# Changing a minibinder against the DjlA N-terminal domain protein

The target was a co-chaperone DjlA N-terminal domain-containing protein from Pseudomonadota.

Target sequence: MLNALRSFFDRHLAPQPEETPAESNHRTQLAAAVLLVEVVRSDHDISDTERQAVLGSVARKFGLSPEEARELLELAEQESNSAHDLYQFTSRIDASFDLGQKLRLLEELWRAAYSDDRLHEYEEHLIRRIADLLHLSHSQFIGAKLRALSEKQKSSS

Starting binder sequence: GDDSKKLIKAKIMARIALIALEIIIEDKKADGDGGDDDDNIDFLSALKKLAKKFLRRLIRKLRRQ

Predicted structure:
């Protein structure tokens, strides 16, 4: 491991083989919070003060040591590898969610995508990759997509 | 273009995080939301609010393209 950022991801975001369900939920919440902070920091309308206050609340809620909290703040200041963060978070979801929760996630993701004015082809591509990383079958993927599309068509009639 | 792809990826990542938080919160409520977890719910709700603000801004940016 070549830097503190990757070490933080490996310790806190990657699934661990023997974590309990409570530990799994706790780390999934941390992973979601970290992902949101990383994604949002590219939005320059959020002040450094606001960003640091949210990160401090995350560090307190999850009981991070001073070194872990510093690593989290360094993460918030660095450009993330978006593809790497997506794979790490999706791997966390795959380990912590059961099949029903994964199917709910996929269907809600399609519903959100169809609520926009136009669904971009690249967006469909990414949702497919996420379903693959969650080990969902092609029929499960298509079923979630068709259910979300059917609800949109009914609401516009 | 490449700017549109970056915005779309950011949108999906924020949505996945938001939906995952909602699923976790819903399952905690099903386990008997007993008493003093209001601070945890308030924290998760604050993260959801931040994500929703960000998503609205991204959607507006994508509509201008």
């Amino acid at each position: 491991m070549l830097n503190a950022l990757r070490s933080f991801f490996d310790r806190h975001l990657a699934p661990q083989p023997e974590e309990t369900p409570a530990e799994s939920n706790h780390r999934t919440q941390l992973a979601a919070a970290v992902l949101l902070v990383e994604v949002v920091r590219s939005d320059h309308d959020i002040s450094d003060t606001e960003r640091q206050a949210v990160l401090g609340s995350v560090a307190r809620k999850f009981g991070l040591s001073p070194e872990e909290a510093r690593e989290l703040l360094e993460l918030a200041e660095q450009e993330s590898n978006s593809a790497h963060d997506l794979y790490q978070f999706t791997s966390r979801i795959d380990a912590s969610f059961d099949l029903g929760q994964k199917l709910r996630l996929l269907e809600e993701l399609w519903r959100a995508a169809y609520s926009d004015d136009r669904l971009h082809e690249y967006e469909e591509h990414l949702i497919r990759r996420i379903a693959d990383l969650l080990h969902l079958s092609h029929s499960q993927f298509i079923g979630a997509k068709l259910r979300a599309l059917s609800e949109k068509q009914k609401s516009s009639s | 273009g490449d700017d549109s792809k970056k915005l779309i990826k950011a949108k999906i990542m924020a949505r996945i995080a938001l939906i995952a938080l909602e699923i976790i919160i819903e399952d905690k409520k099903a386990d008997g939301d007993g008493g003093d977890d209001d601070d945890n719910i308030d924290f998760l709700s604050a993260l959801k609010k931040l994500a929703k603000k960000f998503l609205r801004r991204l959607i507006r940016k994508l509509r201008r393209q």

All structures and outcomes here were computed by a predictive model, not measured in an assay.

## Candidate 1

Given N to A at position 40, the model expected binding about equal to that of the parent, meaning the best design so far. In the binder's second helix, N40 had no stable partner, and alanine only grazed target K61. The amide seemed dispensable, but the change was not kept.

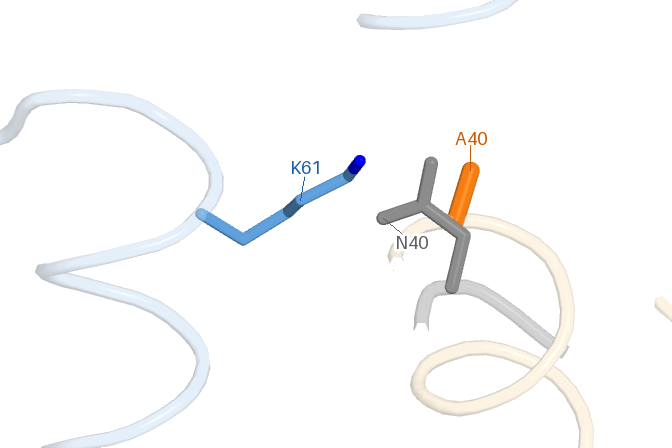
N to A at position 40 near target K61, with the old side chain gray, the new one orange and target residues blue. In every panel, a dashed line is a polar contact in that particular model; some don't hold up in repeat predictions, and the text doesn't count them.

## Candidate 2

After K to H at position 9, D to N at 27 and N to L at 40, predicted affinity was about the same. H9 hydrogen-bonded to target Y122 and L40 rested against target N25, T28 and Q29, while position 27 lost its hydrogen bond to target Q101. Gains and losses may have cancelled, and the parent stayed.

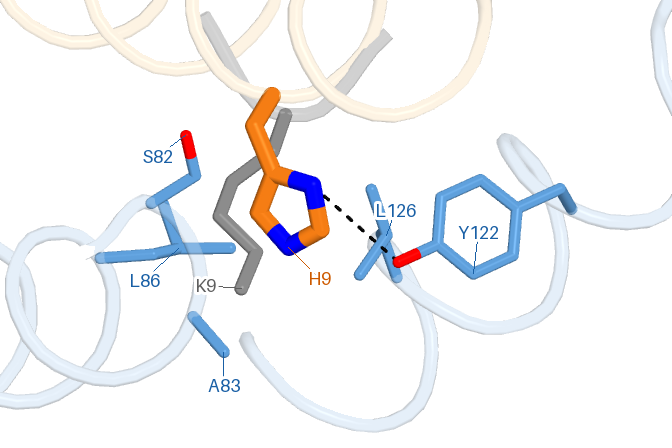
K to H at position 9, with target S82, L86, Y122 and L126.

## Candidate 3

In the variant with F to I at position 54, predicted recognition of the target was intact. This second-helix residue still met target V39 and V40, trading D43 for I46. A branched hydrophobic side chain apparently served as well as the ring, and the parent was retained.

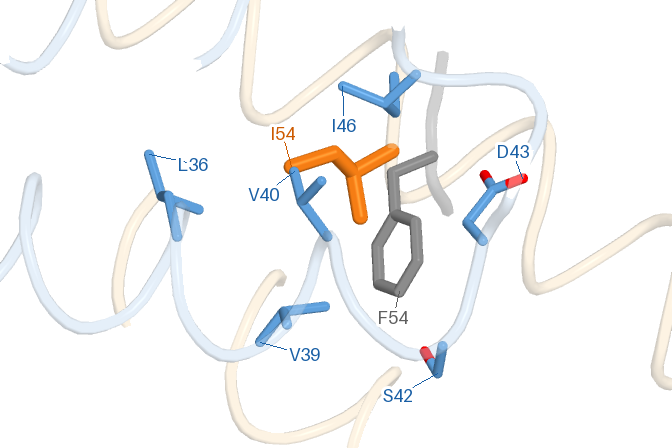
F to I at position 54, with target V39, V40, D43 and I46.

## Candidate 4

With I to E at position 16, the modelled interface was far worse than the parent's. I16, in the first helix, had nestled among target F89, L105, L109 and I130. The rejected candidate could not be placed reliably, plausibly because burying a charge among such oily residues is costly.

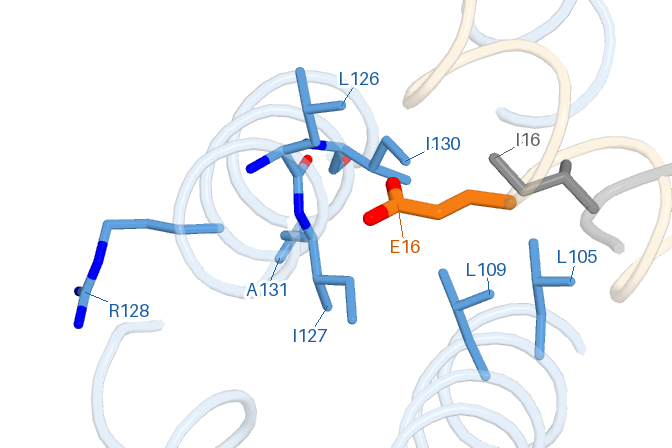
I to E at position 16, overlaid on the parent's pose, with target L105, L109 and I130.

## Candidate 5

Predicted binding after F to S at position 43 remained comparable. Serine gave up the ring's contacts with target K61 and F62. Further along the second helix, binder L50 reached target V54 and binder K53 paired with target E50, perhaps compensating. The change was set aside.

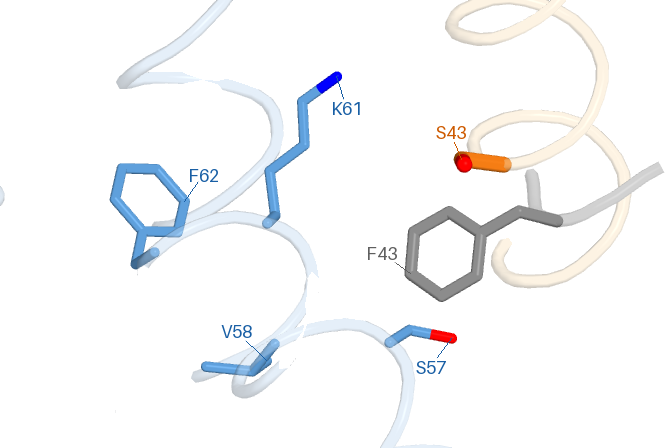
F to S at position 43, with target V58, K61 and F62.

## Candidate 6

Given K to R at position 9, R to P at 15 and E to M at 26, the model expected greatly diminished binding. Binder R15 and E26 had formed salt bridges with target D116 and R104, respectively. Proline may also have disrupted the first helix, but this discarded trio yielded no dependable structure to check.

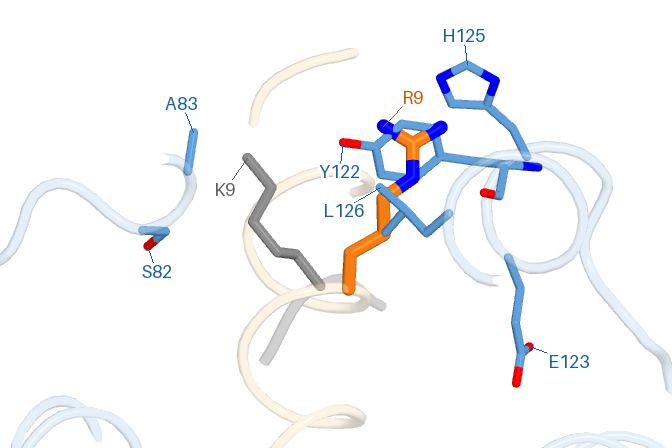
K to R at position 9, overlaid on the parent's pose, with target S82, Y122 and L126.

## Candidate 7

After K to Y at position 9, L to Y at 44 and F to Y at 54, predicted affinity was lower. Y9 hydrogen-bonded to target Y122 and Y44 to the backbone of target Q29, while Y54 exchanged target V39 and D43 for I46. These contacts did not clearly explain the decline, and all three changes were dropped.

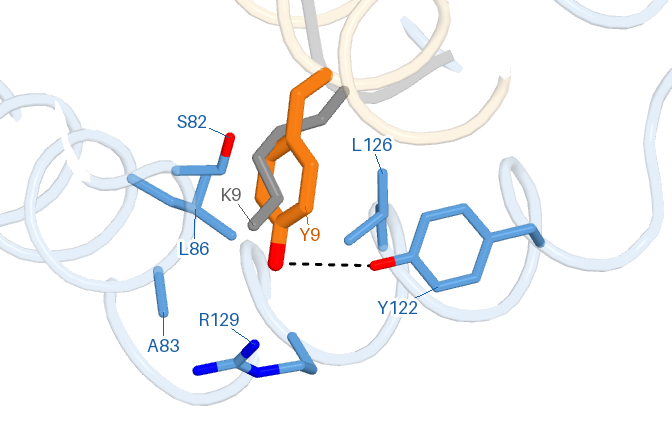
K to Y at position 9, with target S82, L86, Y122 and L126.

## Candidate 8

In the variant with A to R at position 20, K to G at 28 and L to G at 44, predicted recognition was much poorer. Binder A20 had sat against target F97, whereas the other two made little contact. Arginine may have crowded that spot, or the glycines loosened the helices. No trustworthy arrangement emerged, and the parent stood.

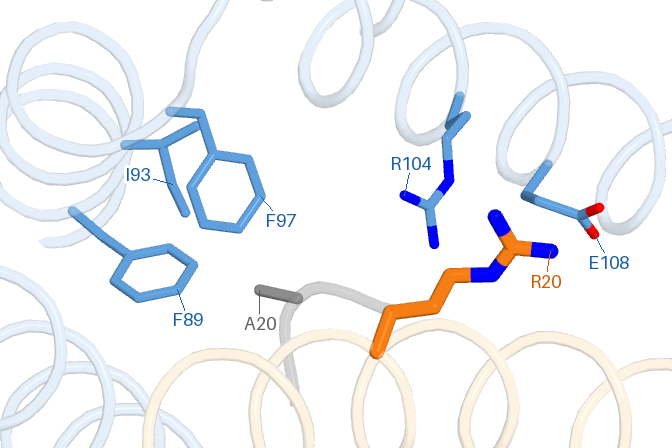
A to R at position 20, overlaid on the parent's pose, with target F89, I93 and F97.

## Candidate 9

With A to R at position 17, I to V at 23 and F to W at 43, the modelled interface was far worse. Binder A17 had brushed target L35 and F89, probably poor neighbours for a long, charged side chain. Binder I23 and F43 had also touched the target, however, and without a reliable structure the cause of this rejection remained open.

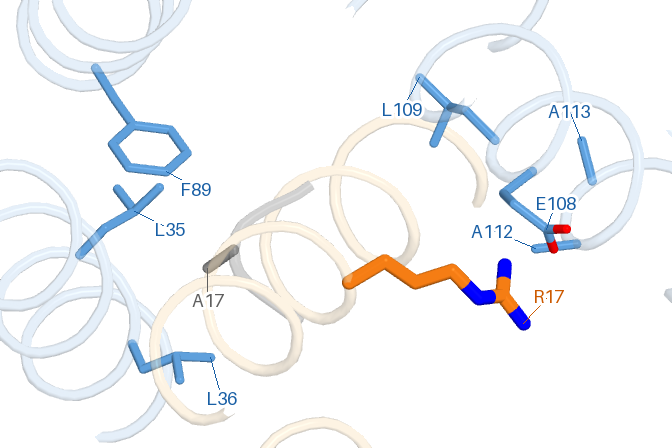
A to R at position 17, overlaid on the parent's pose, with target L35, L36 and F89.

## Candidate 10

Predicted binding after I to N at position 8, K to Y at 11 and I to N at 59 deteriorated sharply. N8 lost target H120 and E123, and Y11 replaced salt bridges to target D116 and E123 with a hydrogen bond to D116. Losing both packing and charge pairing probably outweighed N59's new hydrogen bond to target R118. None was kept.

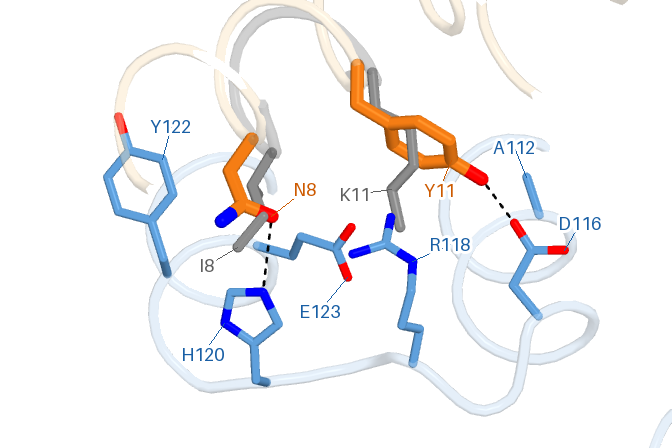
I to N at position 8 and K to Y at 11, with target D116, H120, Y122 and E123.

## Candidate 11

Given F to S at position 54, the model expected essentially unaltered binding. Serine left target V39 and V40 but hydrogen-bonded to target D43. As in candidate 3, the ring appeared optional, and the parent remained.

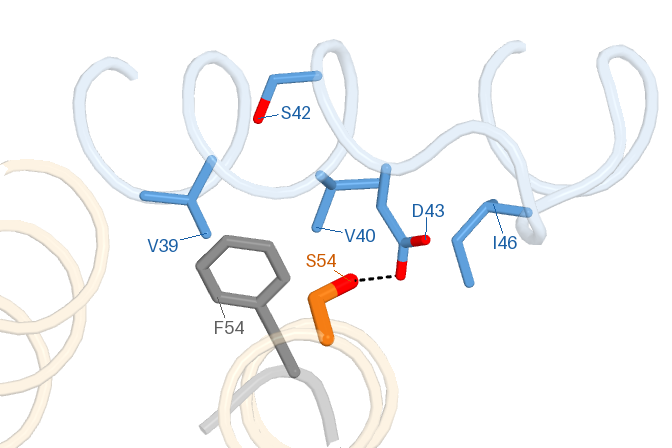
F to S at position 54, with target V39, V40 and D43.

## Candidate 12

After K to R at position 9, I to L at 19 and A to Q at 20, predicted affinity was far lower. Binder I19 had fitted against target L105, E108 and L109, and binder A20 against target F97. As in candidate 8, a larger residue at 20 came with an uncertain placement and rejection, suggesting limited room, though neither candidate isolated that change.

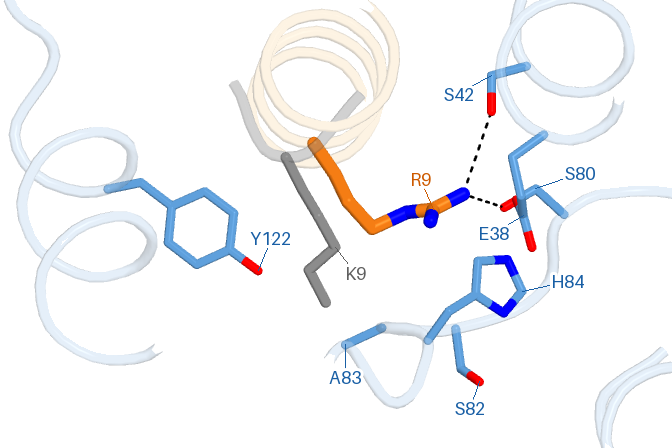
K to R at position 9, with target S82, A83 and Y122.

## Candidate 13

In the variant with R to T at position 15, I to W at 24 and L to V at 47, predicted recognition was poorer. T15 lost target A112 and the salt bridge to target D116. W24 added target A32, and V47 shifted from target A33 to A32 and L36. Position 15 was a plausible but unproven cause, and the set was discarded.

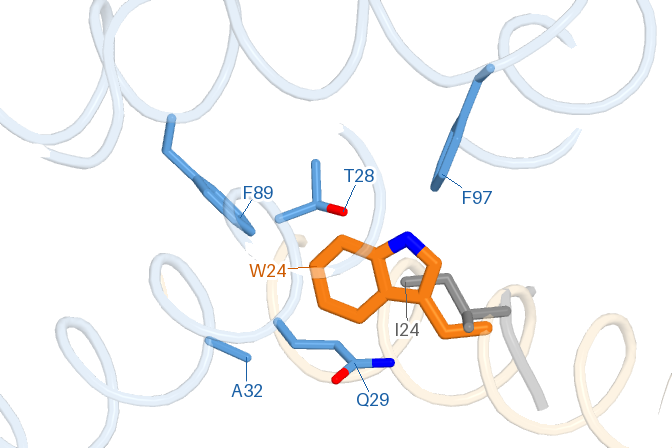
I to W at position 24, with target T28, A32 and F97.

## Candidate 14

With I to V at position 12, the modelled interface was better than the parent's. Valine, one carbon smaller, kept target E123 but released L126, while binder L47 and L50 gained target L36 and V54, respectively. Trimming the first helix here may have let the second settle closer. This candidate became the parent.

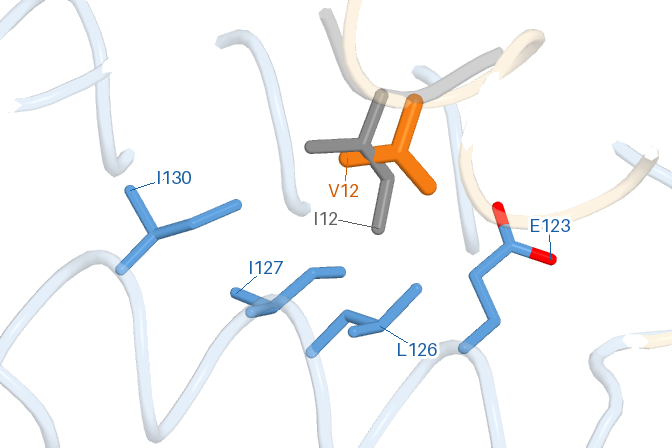
I to V at position 12, with target E123 and L126.

## Candidate 15

Predicted binding after R to T at position 15 alone deteriorated. Threonine still touched target L109 but again lost A112 and the salt bridge to D116. Arginine's long stem and charged tip probably suited this partly oily, partly acidic patch, and R15 stayed.

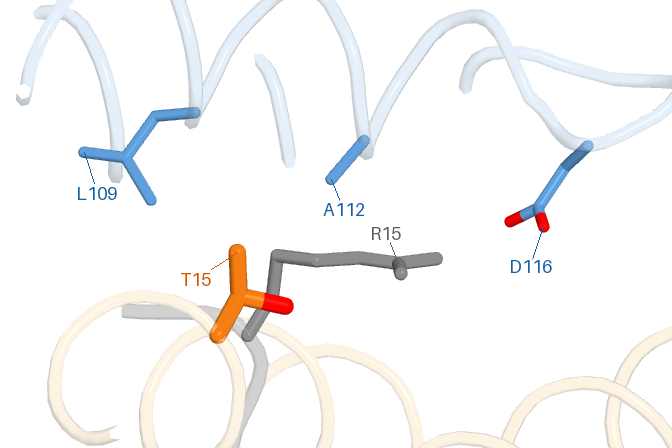
R to T at position 15, with target L109, A112 and D116.

## Candidate 16

Given I to F at position 24, D to N at 37 and N to A at 40, the model expected improved binding. F24 kept target T28 and F97 and added A31, and N37 gained a hydrogen bond to target N25. A40 traded the current parent's hydrogen bond with target Q29 for packing against N25 and Q29. The changes may have tightened this end of the interface together, and all three entered the new parent.

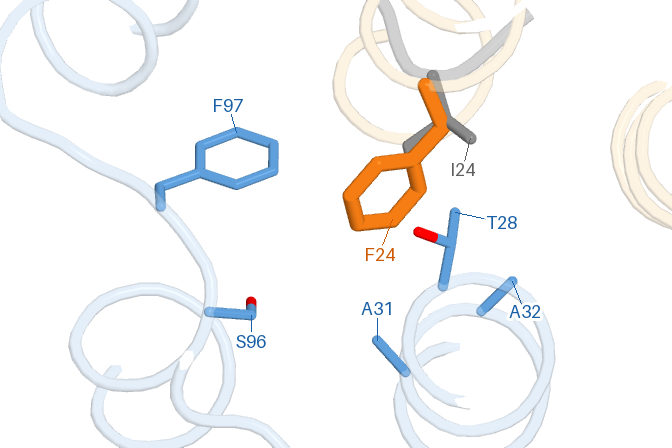
I to F at position 24, with target T28, A31 and F97.

## Candidate 17

After F to Q at position 43, predicted affinity was lower. The ring had lain against target Q29, V58 and K61, whereas glutamine hydrogen-bonded to Q29 and touched F62. Serine had been tolerated here in the starting design, so the ring's value may have depended on the surrounding fit. F43 was retained.

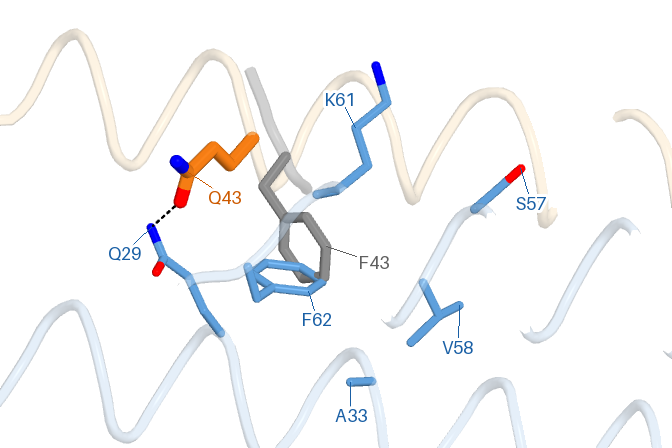
F to Q at position 43, with target Q29, V58, K61 and F62.

## Candidate 18

In the variant with K to R at position 6, V to N at 12 and F to I at 54, predicted recognition was about the same. R6 added a hydrogen bond to target H44, N12 lost target E123, and I54 kept only target V39 from the ring's broad patch. New contacts elsewhere may have offset the losses. The parent was unchanged.

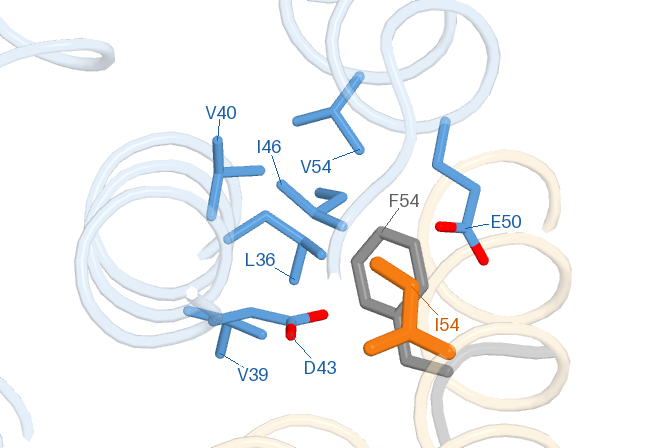
F to I at position 54, with target L36, V39, V40 and I46.

## What this target wants from a binder

Candidate 16 was the best design, with predicted binding far better than at the start. It carried I to V at position 12, I to F at 24, D to N at 37 and N to A at 40.

Final binder sequence: GDDSKKLIKAKVMARIALIALEIFIEDKKADGDGGDNDDAIDFLSALKKLAKKFLRRLIRKLRRQ

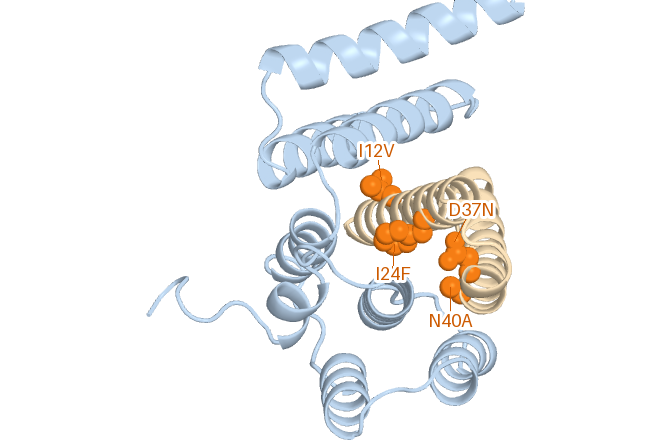
The final complex, with the target pale blue, the binder pale orange and side chains that differ from the start as orange spheres.

The predictions favored a hydrophobic face on the first helix, with binder I16, I19 and I23 covering the patch around target F89, F97, L105 and L109, and binder I8 beside target Y122. They also favored long, positive side chains at 11 and 15 near target D116, valine over isoleucine at 12, and probably a small residue at 20. Of these positions, only 12, 15 and 16 were changed alone.

Around target N25 to A31, the model preferred an aromatic ring at 24, a neutral amide at 37 and alanine at 40, as a set. In that setting it favored phenylalanine over glutamine at 43. Position 54 was more forgiving, despite its broad contact.

The predictions argued most directly against a negative charge at 16 or a short, neutral residue at 15. Combined changes also cautioned against bulky polar residues at 17 and 20, and against proline or glycine within the helices.